Interviewer: The surface in question is a mostly greasy patch on a bacterial toxin, strand residues flanked by loops, with a few charged side chains at its edge. The toxin is CcdB from Mesorhizobium, and the binder is a nanobody. Both are numbered sequentially along the chains shown, not by an antibody scheme.
Target, CcdB: MARYDVFAGRVEGSYLLDVQSDLLDDFKTRVVIPLLPITMTPPPMRKLHPILEINGRKLIMATHLIATVPAKELGESRLNITRHHDDIVAALDMLFQGF
Starting nanobody: QVQLQESGGGLVQAGGSLRLSCAASERISKFIVMGWFRQGPGKEREFAAAINQILGTTYYADSVKGRFTISRDNDKNTVYLQMNSLKPDDTAVYYCAATKTLPDLLNISASDFAYWGQGTQVTVSS

Modelled complex:
Amino acid sequence: MARYDVFAGRVEGSYLLDVQSDLLDDFKTRVVIPLLPITMTPPPMRKLHPILEINGRKLIMATHLIATVPAKELGESRLNITRHHDDIVAALDMLFQGF
Amino acid sequence: QVQLQESGGGLVQAGGSLRLSCAASERISKFIVMGWFRQGPGKEREFAAAINQILGTTYYADSVKGRFTISRDNDKNTVYLQMNSLKPDDTAVYYCAATKTLPDLLNISASDFAYWGQGTQVTVSS
């Protein structure tokens, strides 16, 4: 598992984004954020809920739903979205710092 | 068209237990939240319990917390409400509800839900 790996979500059409540092890979848990189809969410808050394009689909990063899950409940990584680093970090900064 | 069908209601003595089931006509993984509401005699419909399908997190009204447990079985397309330590005040019609749009999870209300069952009567005698 690596930071910014994307796993299948539990709701159809959704995904889980791994935002945990690679330095913490020995833990049995991962910190994840849901990526939800835009049809399933209220309008996104600027910076907090970036819209990320993944395999031609637009998904909202539901940053306020950040959670810890058992690593064994995550399936195989579907892809890695390190290319979205700036948007992801800005969303985490908004969640924790407000700026 | 989505259909939700409740079952398991009935008459039970105070202190007893009952398990409600809600069968969905499509996979419950298509809903982002499923839950239970209830309407007692002369009262407004009120939230009882919900499950967030995204992460499996459960939410309860204060009046049922510690006594009721919501759960799901994805293979059976069914959501359950286990009701323990029942009181006469728990007498109500219980409705299964579902939504495909993420609500405010801190303020779950009936208006957040697009799909409803017909309800099942639960009567708790003293």
How does the nanobody sit on that patch?

Designer: Its three binding loops share the work. In the first, Arg27 forms a salt bridge with the toxin's Glu12, Ser29 hydrogen-bonds with Glu12, Lys30 lies against the same residue, and Ile32 rests on the toxin's Met40. In the second, Ile54 covers the toxin's Pro34 and Leu36, while Leu55 contacts Ala67 and hydrogen-bonds to Arg10 through its backbone. In the third, Leu102 pairs backbone to backbone with Met40. All of this, like every effect on binding we discuss, comes from a structure prediction model and not from a laboratory test.

Interviewer: Start with the third loop. The binder's Thr101 only grazes the toxin's Thr39 and Met40. Is Thr101→Leu harmful or helpful?

Designer: Helpful, apparently: the model predicts better binding than the starting design. Leu101 now rests firmly on Met40, probably because a larger, nonpolar side chain suits that greasy neighbour better than a small polar one. The baseline now carries Leu101.

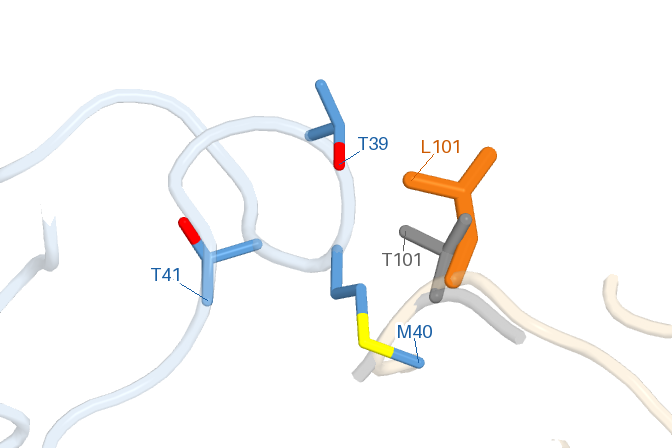
Thr101→Leu, with the old side chain in gray, the new one in orange, and the toxin's Thr39, Met40 and Thr41 in blue. The close-ups each come from a single predicted structure, whose polar contacts are dashed; some don't hold up in repeat predictions, and the text doesn't count them.

Interviewer: Next, the second loop. Leu55 touches the toxin's Ala67, and its backbone hydrogen-bonds to Arg10. What's the likely effect of Leu55→Phe?

Designer: Likely a gain in binding over the baseline, by the model's estimate. Phe55 spreads across the toxin's Leu16, Val32, Pro34, Ala67 and Val69, though the backbone bond to Arg10 is no longer listed. The broad aromatic ring presumably covers more of this nonpolar patch than leucine can. Phe55 joins Leu101 in the baseline.

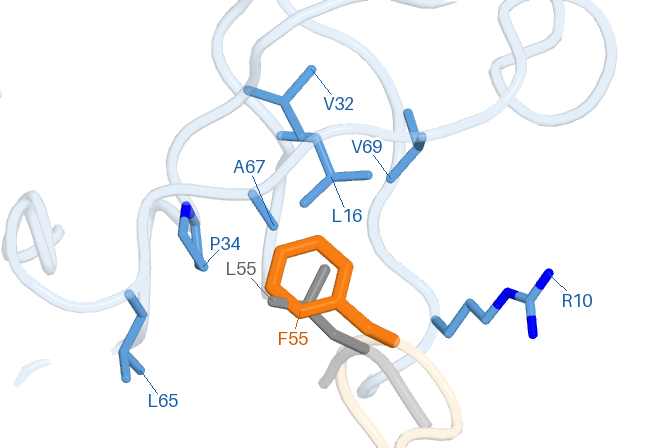
Leu55→Phe, shown with the toxin's Arg10, Leu16, Val32, Pro34, Leu65, Ala67 and Val69.

Interviewer: Leu102 pairs with the toxin's Met40 through its backbone and rests its side chain on Leu65. Would Leu102→Val leave the binder binding the target any differently from the baseline?

Designer: Yes, more weakly, according to the prediction. Val102 keeps the backbone pairing but loses Leu65, perhaps because its side chain is shorter. Nearby, the binder's Ile32 trades the toxin's Leu36 for Val11. The baseline keeps Leu102.

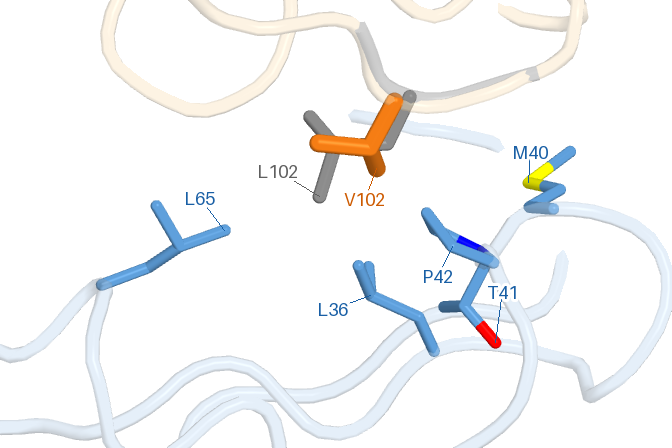
Leu102→Val, shown with the toxin's Leu36, Met40, Thr41, Pro42 and Leu65.

Interviewer: Ile54 lies against the toxin's Pro34 and Leu36. Does Ile54→Asp reduce the binder's affinity for the target?

Designer: Yes, it is predicted to reduce it, and by a wide margin. The model no longer settles on a placement it trusts, so there are no new contacts to read. A likely reason is that a negative charge is a poor replacement for a greasy side chain facing proline and leucine. Ile54 stays.

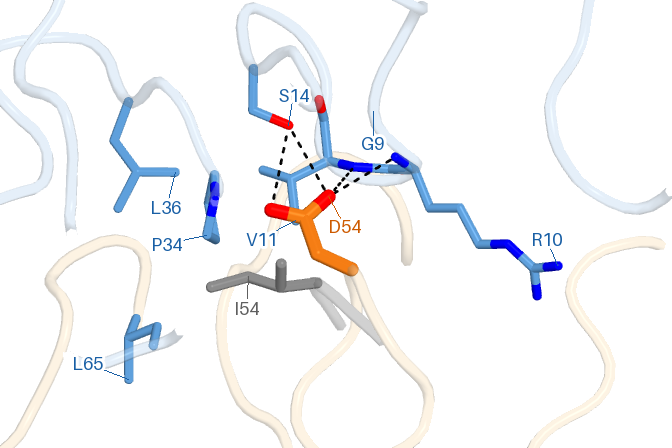
Ile54→Asp, shown with the toxin's Gly9, Arg10, Val11, Ser14, Pro34, Leu36 and Leu65.

Interviewer: Ala114, late in the third loop, has no lasting contact with the toxin. Is Ala114→Ser harmful or helpful?

Designer: Neither, apparently; the predicted ranking is about level with the baseline. Ser114 makes no lasting contact either, so a small change in polarity there has little to act on. The baseline is unchanged.

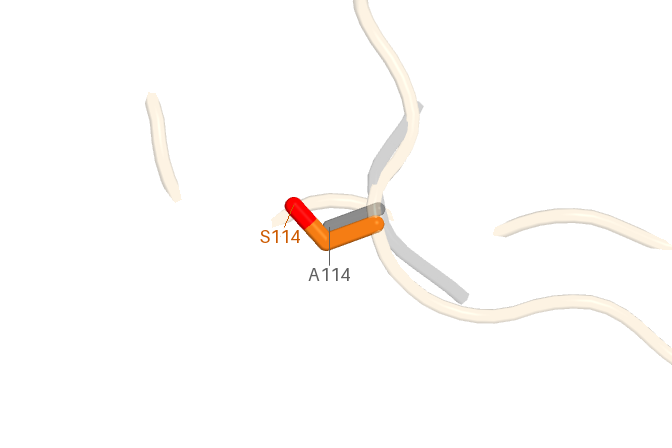
Ala114→Ser, a site with no toxin residue close enough to be drawn.

Interviewer: Gln53 sits in the second loop and lightly touches the toxin's Arg10 and Val11. What's the likely effect of Gln53→Phe?

Designer: Likely no real change, on the model's reckoning. Phe53 has the same light touch on the same two residues, so the added bulk seems to find no new surface. Gln53 remains in the baseline.

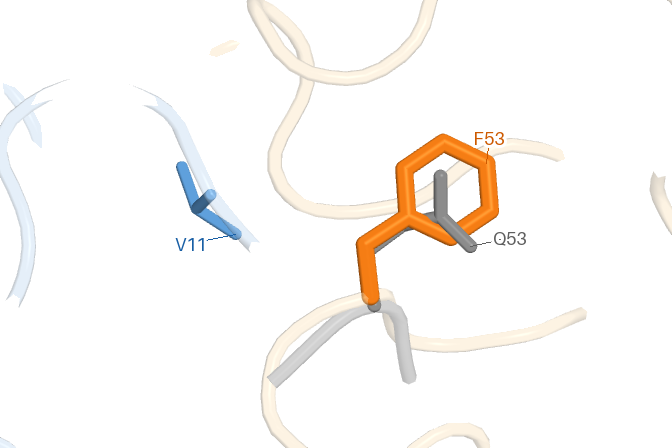
Gln53→Phe, shown with the toxin's Val11.

Interviewer: Leu105 is in the third loop, just brushing the toxin's Leu65. Would Leu105→Phe leave the binder binding the target any differently from the baseline?

Designer: No, essentially no differently, as far as the model can tell. Phe105 loses even that brush with Leu65, but the contact was so slight that little seems to depend on it. Leu105 stays.

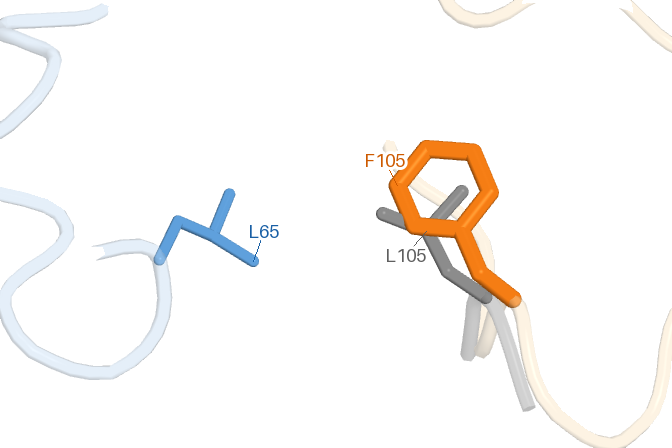
Leu105→Phe, shown with the toxin's Leu65.

Interviewer: Back to Leu102, with its backbone pairing to Met40 and its side chain on Leu65. Does Leu102→Phe reduce the binder's affinity for the target?

Designer: Yes, the model expects it to. Yet Phe102 keeps both contacts, so the contacts don't explain the drop. Perhaps the larger ring fits less comfortably, but that is only a guess. Leu102 holds its place.

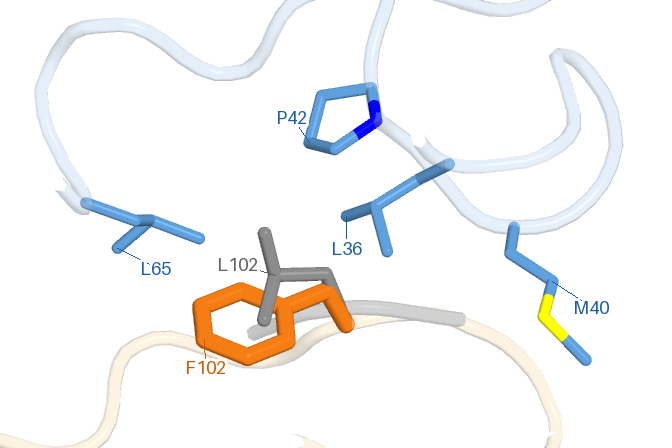
Leu102→Phe, shown with the toxin's Leu36, Met40, Pro42 and Leu65.

Interviewer: And a larger aromatic at the same position, where leucine touches Met40 and Leu65? Is Leu102→Trp harmful or helpful?

Designer: Harmful, apparently, and the predicted loss is large. Trp102 itself keeps both contacts, but its neighbours suffer: the binder's Ile32 loses the toxin's Leu36, and Leu101 loses Thr41. That would fit a side chain too bulky for the space. The baseline still has Leu102.

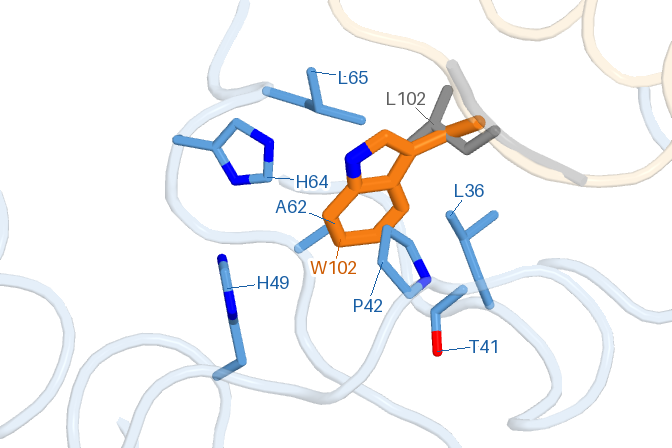
Leu102→Trp, shown with the toxin's Leu36, Thr41, Pro42, His49, Ala62, His64 and Leu65.

Interviewer: Gly56 follows Phe55 in the second loop and makes no lasting contact with the toxin. What's the likely effect of Gly56→Leu?

Designer: Likely a gain in binding, the model suggests. Leu56 now lies against the toxin's Arg10, and the backbone of the binder's Ile54 picks up a hydrogen bond to that same arginine. Glycine has no side chain to offer, so leucine probably helps by adding contact surface. The baseline becomes Leu101, Phe55 and Leu56 together.

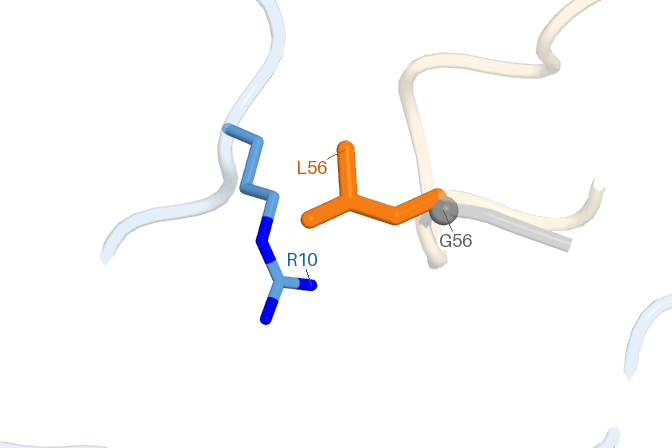
Gly56→Leu, shown with the toxin's Arg10.

Interviewer: Now that Leu56 rests on Arg10, would Leu56→Asn leave the binder binding the target any differently from the baseline?

Designer: Yes, more weakly, by prediction. Asn56 only skims Arg10. Its side chain is smaller and polar, which probably gives it less to press against the arginine. Leu56 is retained.

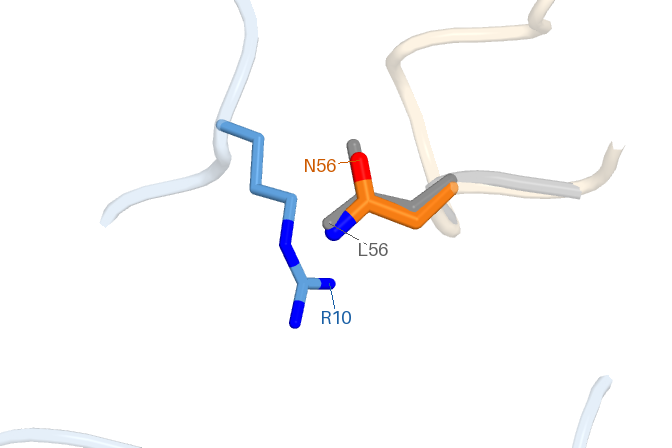
Leu56→Asn, shown with the toxin's Arg10.

Interviewer: Ala110, in the third loop, has no lasting contact with the toxin. Does Ala110→Glu reduce the binder's affinity for the target?

Designer: No, the model has it leaving affinity about as it is. Glu110 gains no lasting contact, so even a new negative charge seems to matter little here. The baseline keeps Ala110.

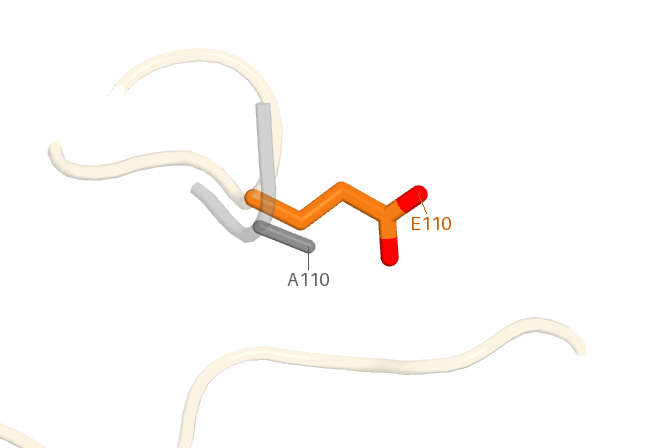
Ala110→Glu, a site with no toxin residue close enough to be drawn.

Interviewer: Gln53 again, still lightly touching Arg10 and Val11. Is Gln53→Met harmful or helpful?

Designer: Neither, apparently; the prediction barely moves. Met53 touches the same residues just as lightly. As with phenylalanine, a less polar side chain here doesn't seem to win a firmer hold. Gln53 stays.

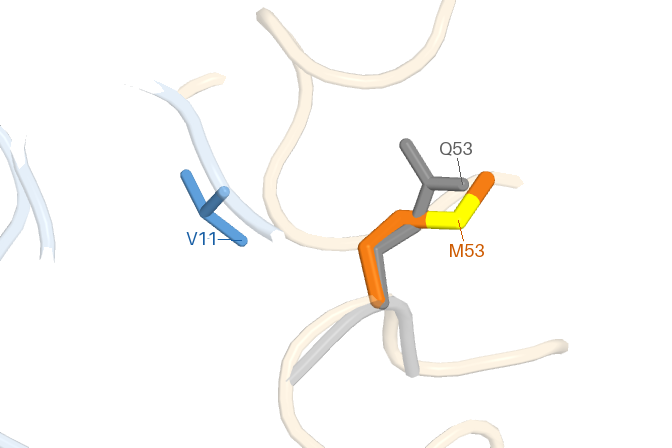
Gln53→Met, shown with the toxin's Val11.

Interviewer: Ile108 is another third-loop residue without a lasting contact. What's the likely effect of Ile108→Phe?

Designer: Likely no real change in the modelled binding. Phe108 doesn't reach a lasting contact either, so its extra size appears to go unused. Ile108 remains.

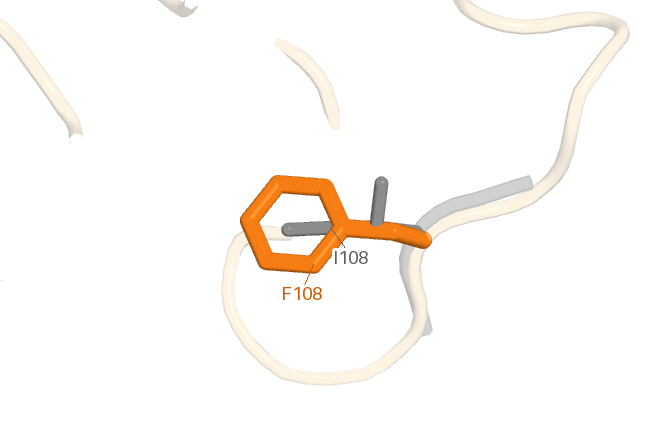
Ile108→Phe, a site with no toxin residue close enough to be drawn.

Interviewer: Asn52, at the start of the second loop's contact region, has no lasting contact itself. Would Asn52→Leu leave the binder binding the target any differently from the baseline?

Designer: No, essentially no differently, the model indicates. Leu52 makes no lasting contact, so swapping polar for greasy has no visible effect at the interface. Asn52 stays.

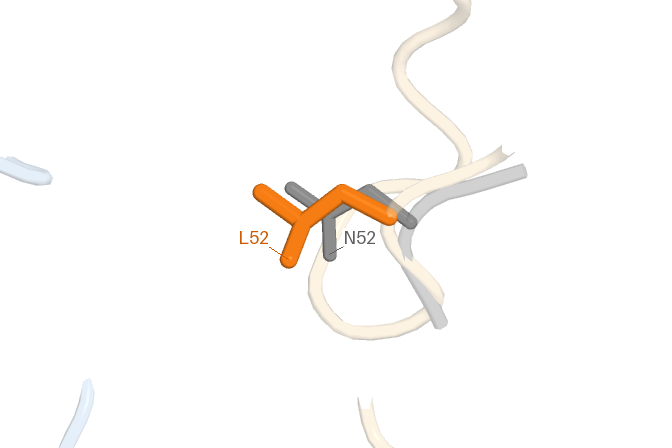
Asn52→Leu, a site with no toxin residue close enough to be drawn.

Interviewer: Phe55 covers the toxin's Leu16, Val32, Pro34, Ala67 and Val69. Does Phe55→Met reduce the binder's affinity for the target?

Designer: Yes, it is predicted to reduce it. Met55 holds on to Pro34 alone, and the binder's Ile32 also loses Leu36. The binder's Arg72 no longer sits near the like-charged Arg10, but that apparent relief doesn't rescue the design. Methionine is nonpolar too, so the aromatic ring's breadth is probably what counts. Phe55 stays.

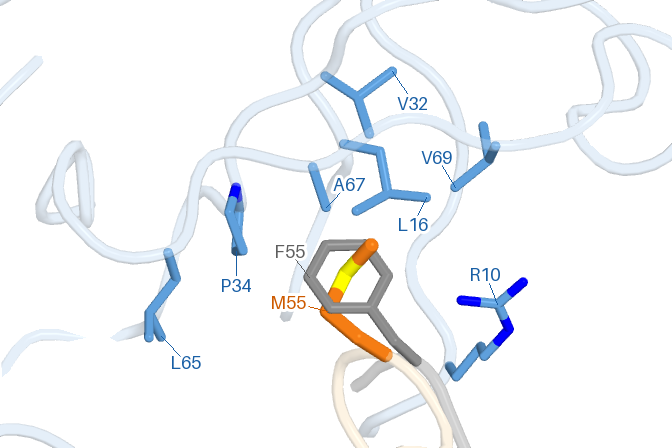
Phe55→Met, shown with the toxin's Arg10, Leu16, Val32, Pro34, Leu65, Ala67 and Val69.

Interviewer: So which design comes out on top?

Designer: The one carrying Thr101→Leu/Leu55→Phe/Gly56→Leu, which is predicted to bind far better than the starting nanobody.
Best design: QVQLQESGGGLVQAGGSLRLSCAASERISKFIVMGWFRQGPGKEREFAAAINQIFLTTYYADSVKGRFTISRDNDKNTVYLQMNSLKPDDTAVYYCAATKLLPDLLNISASDFAYWGQGTQVTVSS

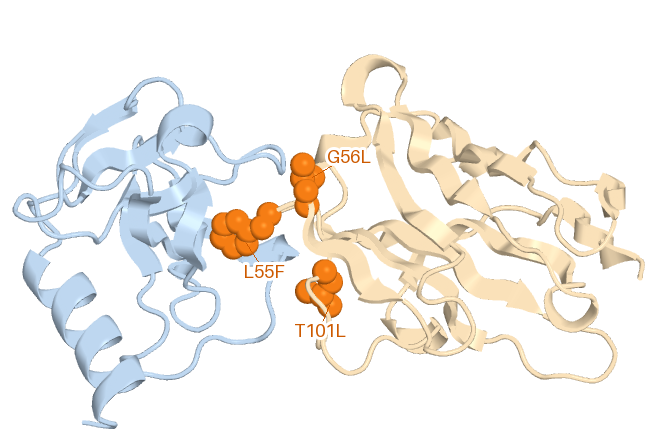
The whole complex, with the toxin in pale blue, the nanobody in pale orange, and the side chains at 55, 56 and 101 that differ from the start as orange spheres.

Interviewer: What does this toxin want from a binder, then?

Designer: The predictions favor a greasy centre whose side chains are the right size. Position 55 wants a broad aromatic: phenylalanine outranks both leucine and methionine over the patch around Pro34 and Ala67. Position 54 wants a nonpolar side chain against Pro34 and Leu36, and aspartate is the change to avoid, though it is the only alternative tried there. Position 56 favors leucine against Arg10, over both glycine and asparagine.

In the third loop, leucine at 101 is favored over threonine beside Met40. Position 102 is the fussiest: valine, phenylalanine and tryptophan all rank below leucine, with tryptophan far below, so both trimming and bulking up look unwise.

In the first loop, Ser29 and Lys30 meet Glu12 and Ile32 meets Leu36 in the best design, but no replacement tests them, so their importance remains open. Positions 52, 53, 105, 108, 110 and 114 tolerate the changes tried, with little expected benefit. Effort is better spent where a side chain can press firmly on the toxin.